A phenylalanine on a loop, flanked by a valine and an arginine, sits at the heart of this binding site. It belongs to a DUF1499 domain-containing protein from a Gemmatimonadota bacterium, the target for a helical minibinder of 90 residues.

The target sequence: MTIRTALGLLAAVGAWGGVWFVAQSAPVPDGLGVVDGELAPCPGTPNCVRTEDGGHLVLRDNTEATWGRLVELVSSMPRTRIARETDRYIRAEARTAVFRFIDDLELLWLQDSGQVQVRSASRLGAGDLGVNARRLEQLRSLAREAGLTLPPD

The starting binder: QYPFEFDPEEMAALSEKFEAFVAAVVAGRDIKKAFDELIDLVRKYAPPGESLEDALESFGEQWVEENPDLDEDVREDIKYGPLRFLYIFQ

This is the structural model for those sequences.
Amino acid sequence: MTIRTALGLLAAVGAWGGVWFVAQSAPVPDGLGVVDGELAPCPGTPNCVRTEDGGHLVLRDNTEATWGRLVELVSSMPRTRIARETDRYIRAEARTAVFRFIDDLELLWLQDSGQVQVRSASRLGAGDLGVNARRLEQLRSLAREAGLTLPPD
Amino acid sequence: QYPFEFDPEEMAALSEKFEAFVAAVVAGRDIKKAFDELIDLVRKYAPPGESLEDALESFGEQWVEENPDLDEDVREDIKYGPLRFLYIFQ
């Protein structure tokens, strides 16, 4: 089987039905979500990034409508779906195109300040060659271009 | 784009192992064996002192250049996805 044939088969079955897809269906890691008003810290591995004070997204208008538009923007990112949502928090799952690895993208609306903390992390392994950092930067750019957030200082 | 290029004979041999690895992933069996065979060859052809991560990245970049009719998100995952297997199988 050539790689073009193998890629064609993945596209035809949507990759969700393959045996390797089952192996990549790792459970949601423990410790995701909101603890003491923040997203979990990264565990020190390069395959996790989290915004820190001074680096959070800043909503142009601190309203439920703007937050809702930001959530819609996240769900429009490639192969990304919202897996959990509350009034001030989402967790989205982003799958890669060929190997279908899941990265978790979390947003926490810090409503008092109009800021949004963001965390992007892989479920498996320790390294990602900057994929999660690029996803965070893509989100920043898209949110700014859509007029939902203020530009950085 | 990438720190170095493999010569055509090296690239042909690496591509054969990579295609076998992708086929193993699709089949859902012998994945680690096929991956280890790819990695052994990457180590063999990488310049002295080159990290395995950088050598895999250089291979991926060169492979996608030689296979231009792929969607951009497929090309991206081909370049970076094999490196996740490296960390998983450690």

All structures here are computed predictions, and all outcomes are judged from their interfaces rather than measured.

That phenylalanine is target Phe99. In the starting model, binder Phe21 and Val25 meet it from helix 1, and Pro82 and Phe85 from helix 4. Helix 4 also supplies the polar contacts, while helix 1 reaches the target's N-terminal segment around Ile3. Each variant is made from the parent sequence, meaning the best design so far, and is compared with it.

The first variant, Val25→Phe + Arg84→Leu, ranks far worse. In the parent sequence, Val25 touches target Phe99, while Arg84 lies against target Phe101 and forms a salt bridge with Asp103. The edited binder cannot be placed reliably on the target. Leucine cannot keep the salt bridge, and a new ring may crowd Phe99, but either edit could be responsible.

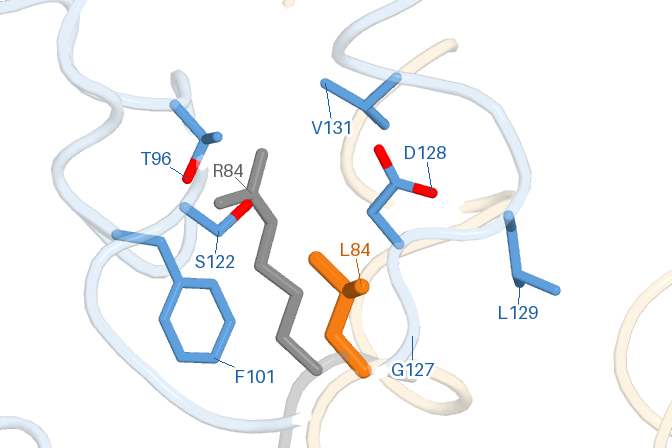
Arg84→Leu near target Phe101, Ser122 and Asp128, with the old side chain in gray, the new one in orange and target residues in blue. Dashes in these pictures mark polar contacts in a single prediction; some don't hold up in repeat predictions, and the text doesn't count them.

With Glu57→His + Leu83→Gln, the modelled interface improves. Glu57 in helix 3 has no consistent target partner, whereas histidine reaches target Leu129. Gln83 in helix 4 keeps the contact that leucine makes with that same residue, and binder Ala23 picks up target Met1. Fuller cover of the nonpolar Leu129 is a plausible reason for the gain. Both edits enter the parent sequence.

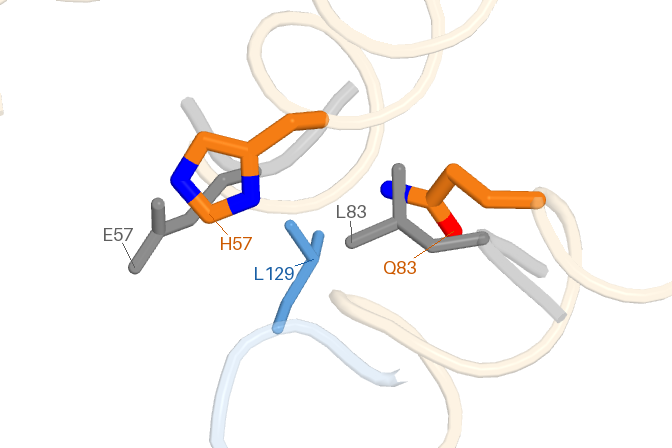
Glu57→His and Leu83→Gln beside target Leu129.

Phe18→Leu + Asp77→Leu is predicted to destabilize the complex severely, leaving no dependable binding arrangement. Phe18 in helix 1 normally touches target Ile3 and Phe99. Asp77 in helix 4 hydrogen-bonds to target Thr96 and to the backbone of Ala97, Val98 and Phe99. A carboxylate is well suited to gathering a loop's backbone NH groups, and a leucine side chain cannot accept those bonds, so this edit is the likelier cause.

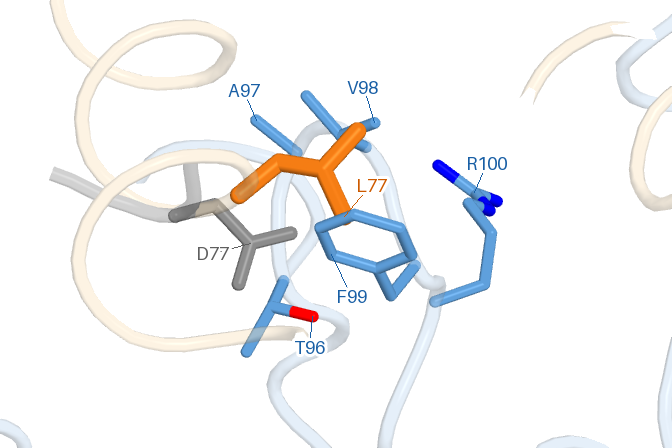
Asp77→Leu beside target residues Thr96 to Arg100, with the variant laid onto the parent's pose.

Val22→Leu + Phe85→Val leaves predicted affinity about the same, and neither edit is kept. Leu22 in helix 1 touches target Ile3 and Phe99, just as valine does. Val85 still reaches target Phe99 and Phe101 but loses the target's Phe21. Elsewhere, new contacts with target Arg4 accompany losses along helix 1, and these may offset each other.

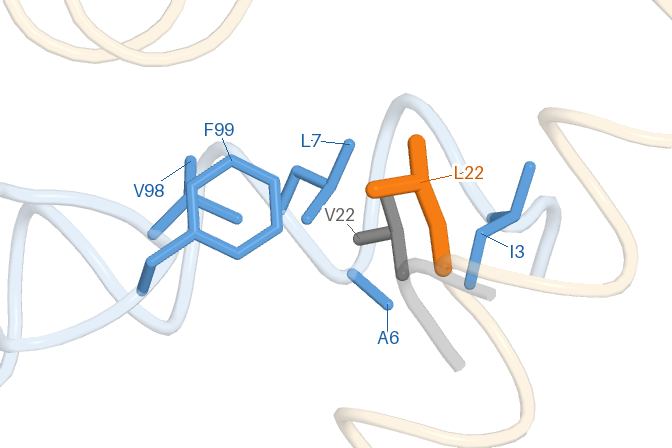
Val22→Leu among target Ile3, Leu7, Val98 and Phe99.

The variant Asp77→Glu + Phe89→Met is predicted to bind far more weakly. Its position on the target is too uncertain for new contacts to be read. Glutamate keeps the charge of Asp77, but its extra methylene may push the carboxylate out of register with the target loop. That would fit the earlier leucine result, although replacing Phe89, which touches target Phe21 from the end of helix 4, may also contribute.

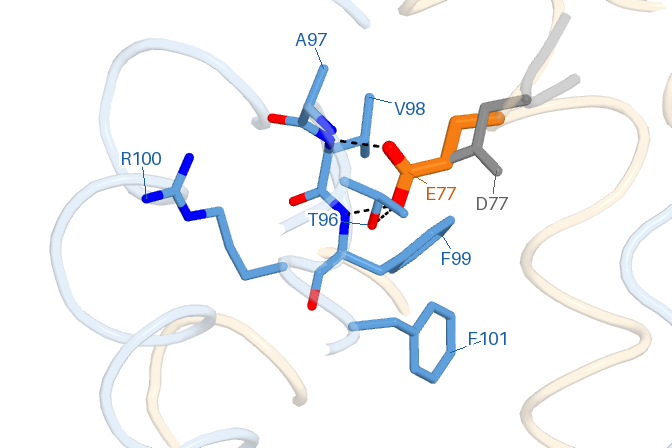
Asp77→Glu alongside target residues Thr96 to Phe101.

Phe18→Met + Asn67→Arg ranks level with the parent sequence, which stays in place. Methionine only grazes target Ile3 and Phe99, where the phenylalanine ring makes fuller contact. Loop residue 67 goes from brushing target Arg4 to having no lasting partner. New contacts from binder Val22 to target Val98 and from binder Ile78 to target Phe99 may compensate.

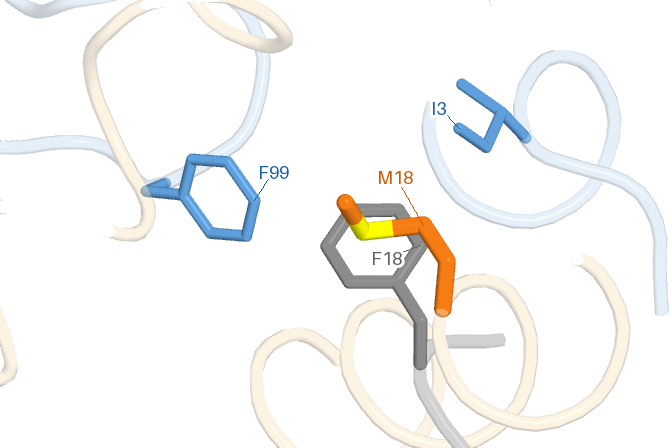
Phe18→Met next to target Ile3 and Phe99.

Gln83→Lys + Phe85→Leu is expected to reduce affinity. Lys83 still lies against target Leu129, and Leu85 keeps target Phe99 and Phe101 while losing target Phe21. Valine at 85 shows the same pattern in a variant with no net penalty, so that loss alone is a poor explanation. Here binder Phe18 and Val22 both leave target Phe99, which may matter more, as may the added charge.

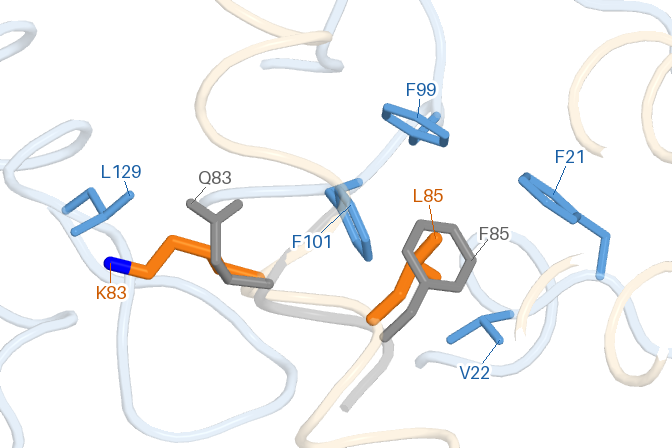
Gln83→Lys and Phe85→Leu with target Phe21, Phe99, Phe101 and Leu129.

After Tyr87→Arg + Phe89→Ile, the modelled interface deteriorates. Both helix 4 positions change partners: residue 87 moves from target Gly125 to Leu129, and residue 89 from target Phe21 to Val19. Once again binder Phe18 and Val22 lose target Phe99, suggesting that edits on one helix can loosen the packing of another.

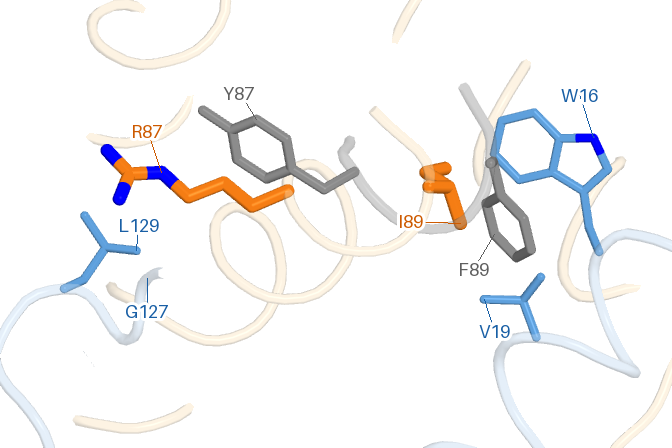
Tyr87→Arg and Phe89→Ile near target Val19 and Leu129, with the parent laid onto the variant's pose.

Glu19→Arg + Glu76→Asp makes no appreciable difference to predicted binding and is set aside. Arg19 in helix 1 gives up glutamate's contact with target Ile3. In helix 4, the shorter Asp76 retains the salt bridge to target Arg134 but no longer rests against it. The binder also moves and sheds other contacts near the target's N-terminus, which hints that those contribute little.

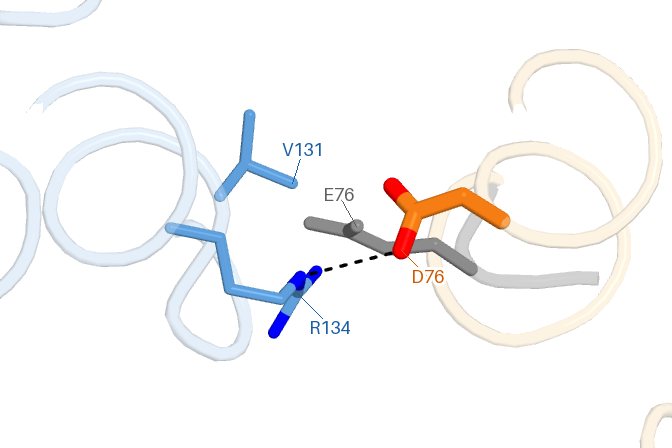
Glu76→Asp beside target Val131 and Arg134.

Glu19→Leu + Phe85→Trp ranks worse. Residue 19 trades target Ile3 for Met1, while Trp85 keeps target Phe99 and Phe101 but not target Phe21. The binder settles in a different position, with several helix 1 contacts gone. The bulky indole may be hard to accommodate, though its effect cannot be separated from that of Leu19.

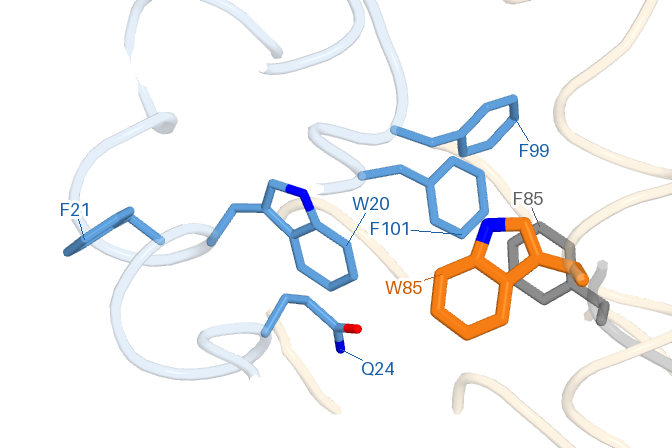
Phe85→Trp among target Trp20, Phe21, Phe99 and Phe101.

Asp73→Tyr + Phe85→Trp is predicted to bind more weakly than the parent sequence. Asp73 in helix 4 forms a salt bridge with target Arg79; tyrosine touches Pro78 and Arg79 but has no charge to pair. Trp85 again holds target Phe99 and Phe101, this time exchanging the target's Phe21 for its Val22. Tryptophan is common to both of these setbacks, but the missing salt bridge is also a credible cause here.

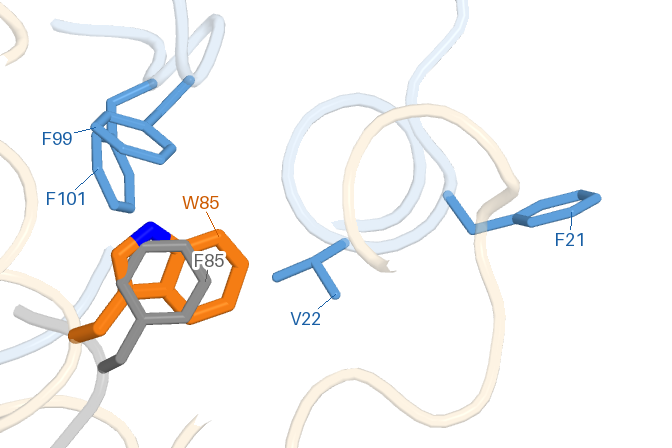
Phe85→Trp with target Phe21, Val22, Phe99 and Phe101.

With Gly28→His + Ile31→Val, the ranking is essentially unchanged, so the parent sequence stands. Loop residue Gly28 only skims target Val19, whereas histidine reaches target Phe21. Meanwhile, shortening Ile31 in helix 2 removes its own contact with that ring. One contact appears to substitute for the other.

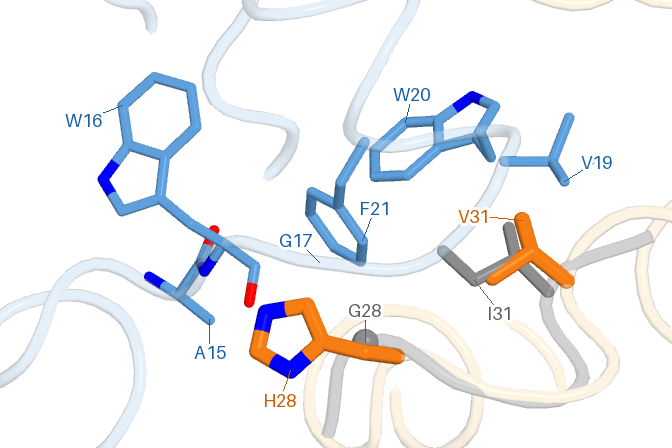
Gly28→His and Ile31→Val near target Val19, Trp20 and Phe21.

Val74→Ala + Glu76→Tyr is predicted to stabilize the complex. Tyr76 gives up the salt bridge to target Arg134, but lies against both Arg134 and Val131 and hydrogen-bonds to the backbone of Leu129 and Gly130. Binder Asp73 takes over the pairing with Arg134. Tyrosine seems to suit this patch because it offers a ring for the side chains and a hydroxyl for the backbone. Nearby in helix 4, Ala74 loses valine's contact with target Leu7 and only brushes Ala97 and Val98. Both edits are carried forward.

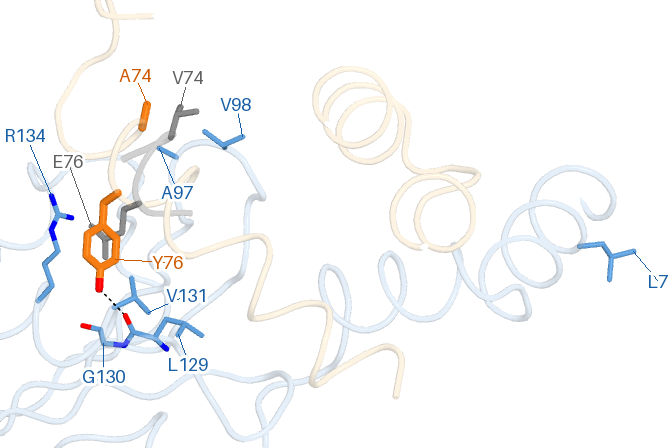
Val74→Ala and Glu76→Tyr with target Leu7, Val98, Leu129, Val131 and Arg134.

Ala74→Val + Pro82→Val is expected to reduce affinity. The restored Val74 touches target Val98, and Val82 meets target Phe99 as proline does. However, the binder is displaced: its Phe18 and Val25 lose Phe99, and Tyr76 loses its hydrogen bond to target Leu129. Added bulk at 74 or a changed backbone shape without the proline could each alter how helix 4 sits.

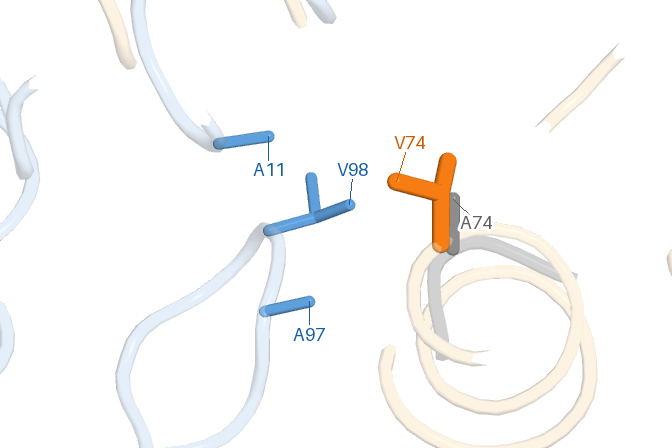
Ala74→Val near target Ala11, Ala97 and Val98, with the parent laid onto the variant's pose.

Glu19→Asp + Val26→Ala is predicted to bind more tightly and becomes the parent sequence. By this stage neither Glu19 nor Val26 has a persistent target contact. After the edits, Asp19 just grazes target Ile3 and Ala26 still has no regular partner, so the contacts do not explain this gain.

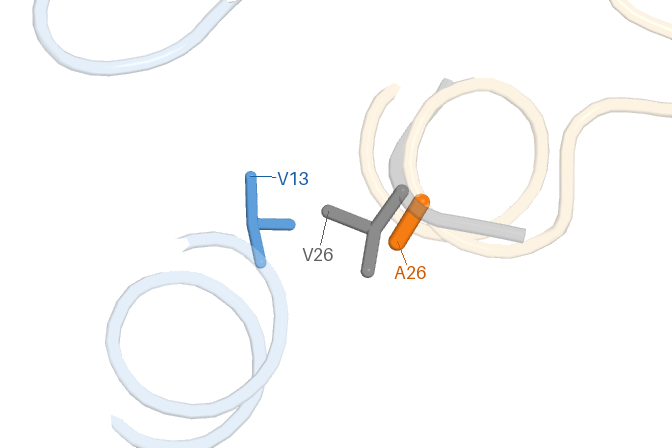
Val26→Ala near target Val13, with the earlier binder laid onto the variant's pose.

With Asn67→Leu + Asp73→Glu, the modelled interface deteriorates sharply. Loop residue 67 has no stable target contact in either form. Asp73, by contrast, forms salt bridges with target Arg79 and Arg134 and a hydrogen bond to Gln138, all of which fade to glancing contacts with glutamate. The binder repositions, and its Phe18, Phe21 and Val22 come away from target Phe99. The longer acid probably fits poorly between the arginines, although it is not tested alone.

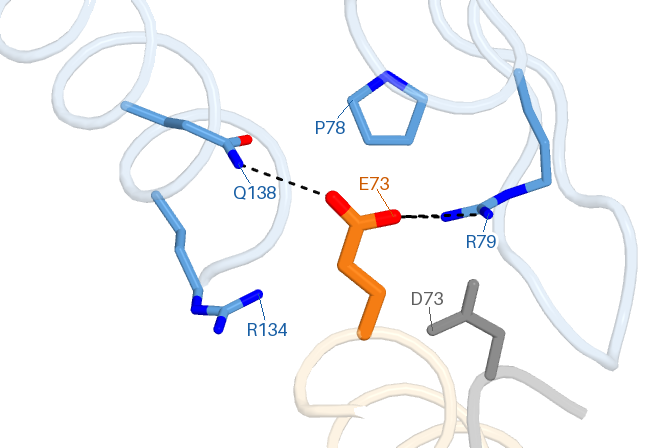
Asp73→Glu among target Arg79, Arg134 and Gln138, with the parent laid onto the variant's pose.

The best design overall carries Glu19→Asp + Val26→Ala + Glu57→His + Val74→Ala + Glu76→Tyr + Leu83→Gln. It ranks far better than the starting binder, and its interface is predicted with confidence.

Its sequence: QYPFEFDPEEMAALSEKFDAFVAAVAAGRDIKKAFDELIDLVRKYAPPGESLEDALHSFGEQWVEENPDLDEDARYDIKYGPQRFLYIFQ

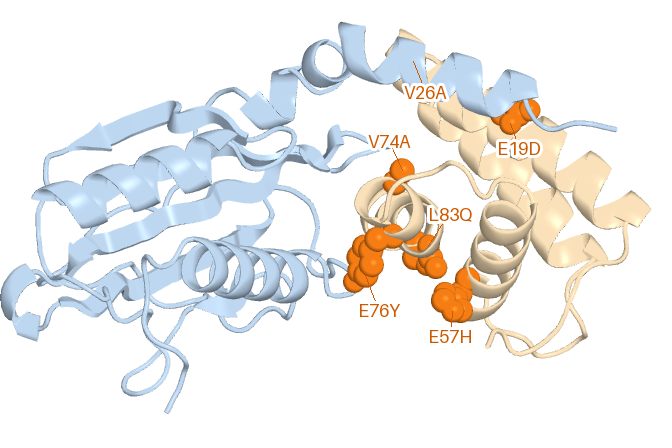
The final complex, with the target in pale blue, the binder in pale orange and the side chains that differ from the start as orange spheres.

For this target, the predictions favor a hydrophobic cradle around Phe99, built from binder Phe18, Phe21, Val22, Val25, Pro82 and Phe85. Binder Ile88 extends the nonpolar surface to target Phe101 and Leu124, while binder Tyr80 and Gln83 cover target Leu129. Some hydrophobic swaps are tolerated at 18, 22 and 85, but the variants that pull residue 22 off Phe99 or put tryptophan at 85 rank worse.

Beside the cradle, the predictions favor precisely placed polar groups on helix 4. These are Asp77 against the backbone of the target's Phe99 loop, Asp73 between target Arg79 and Arg134, Tyr76 against target Val131 and Arg134, and Arg84 paired with target Asp103. Because the edits come in pairs, these individual roles remain inferences. The pattern nevertheless argues against removing the charges at 73, 77 and 84, and against lengthening either aspartate, even to glutamate.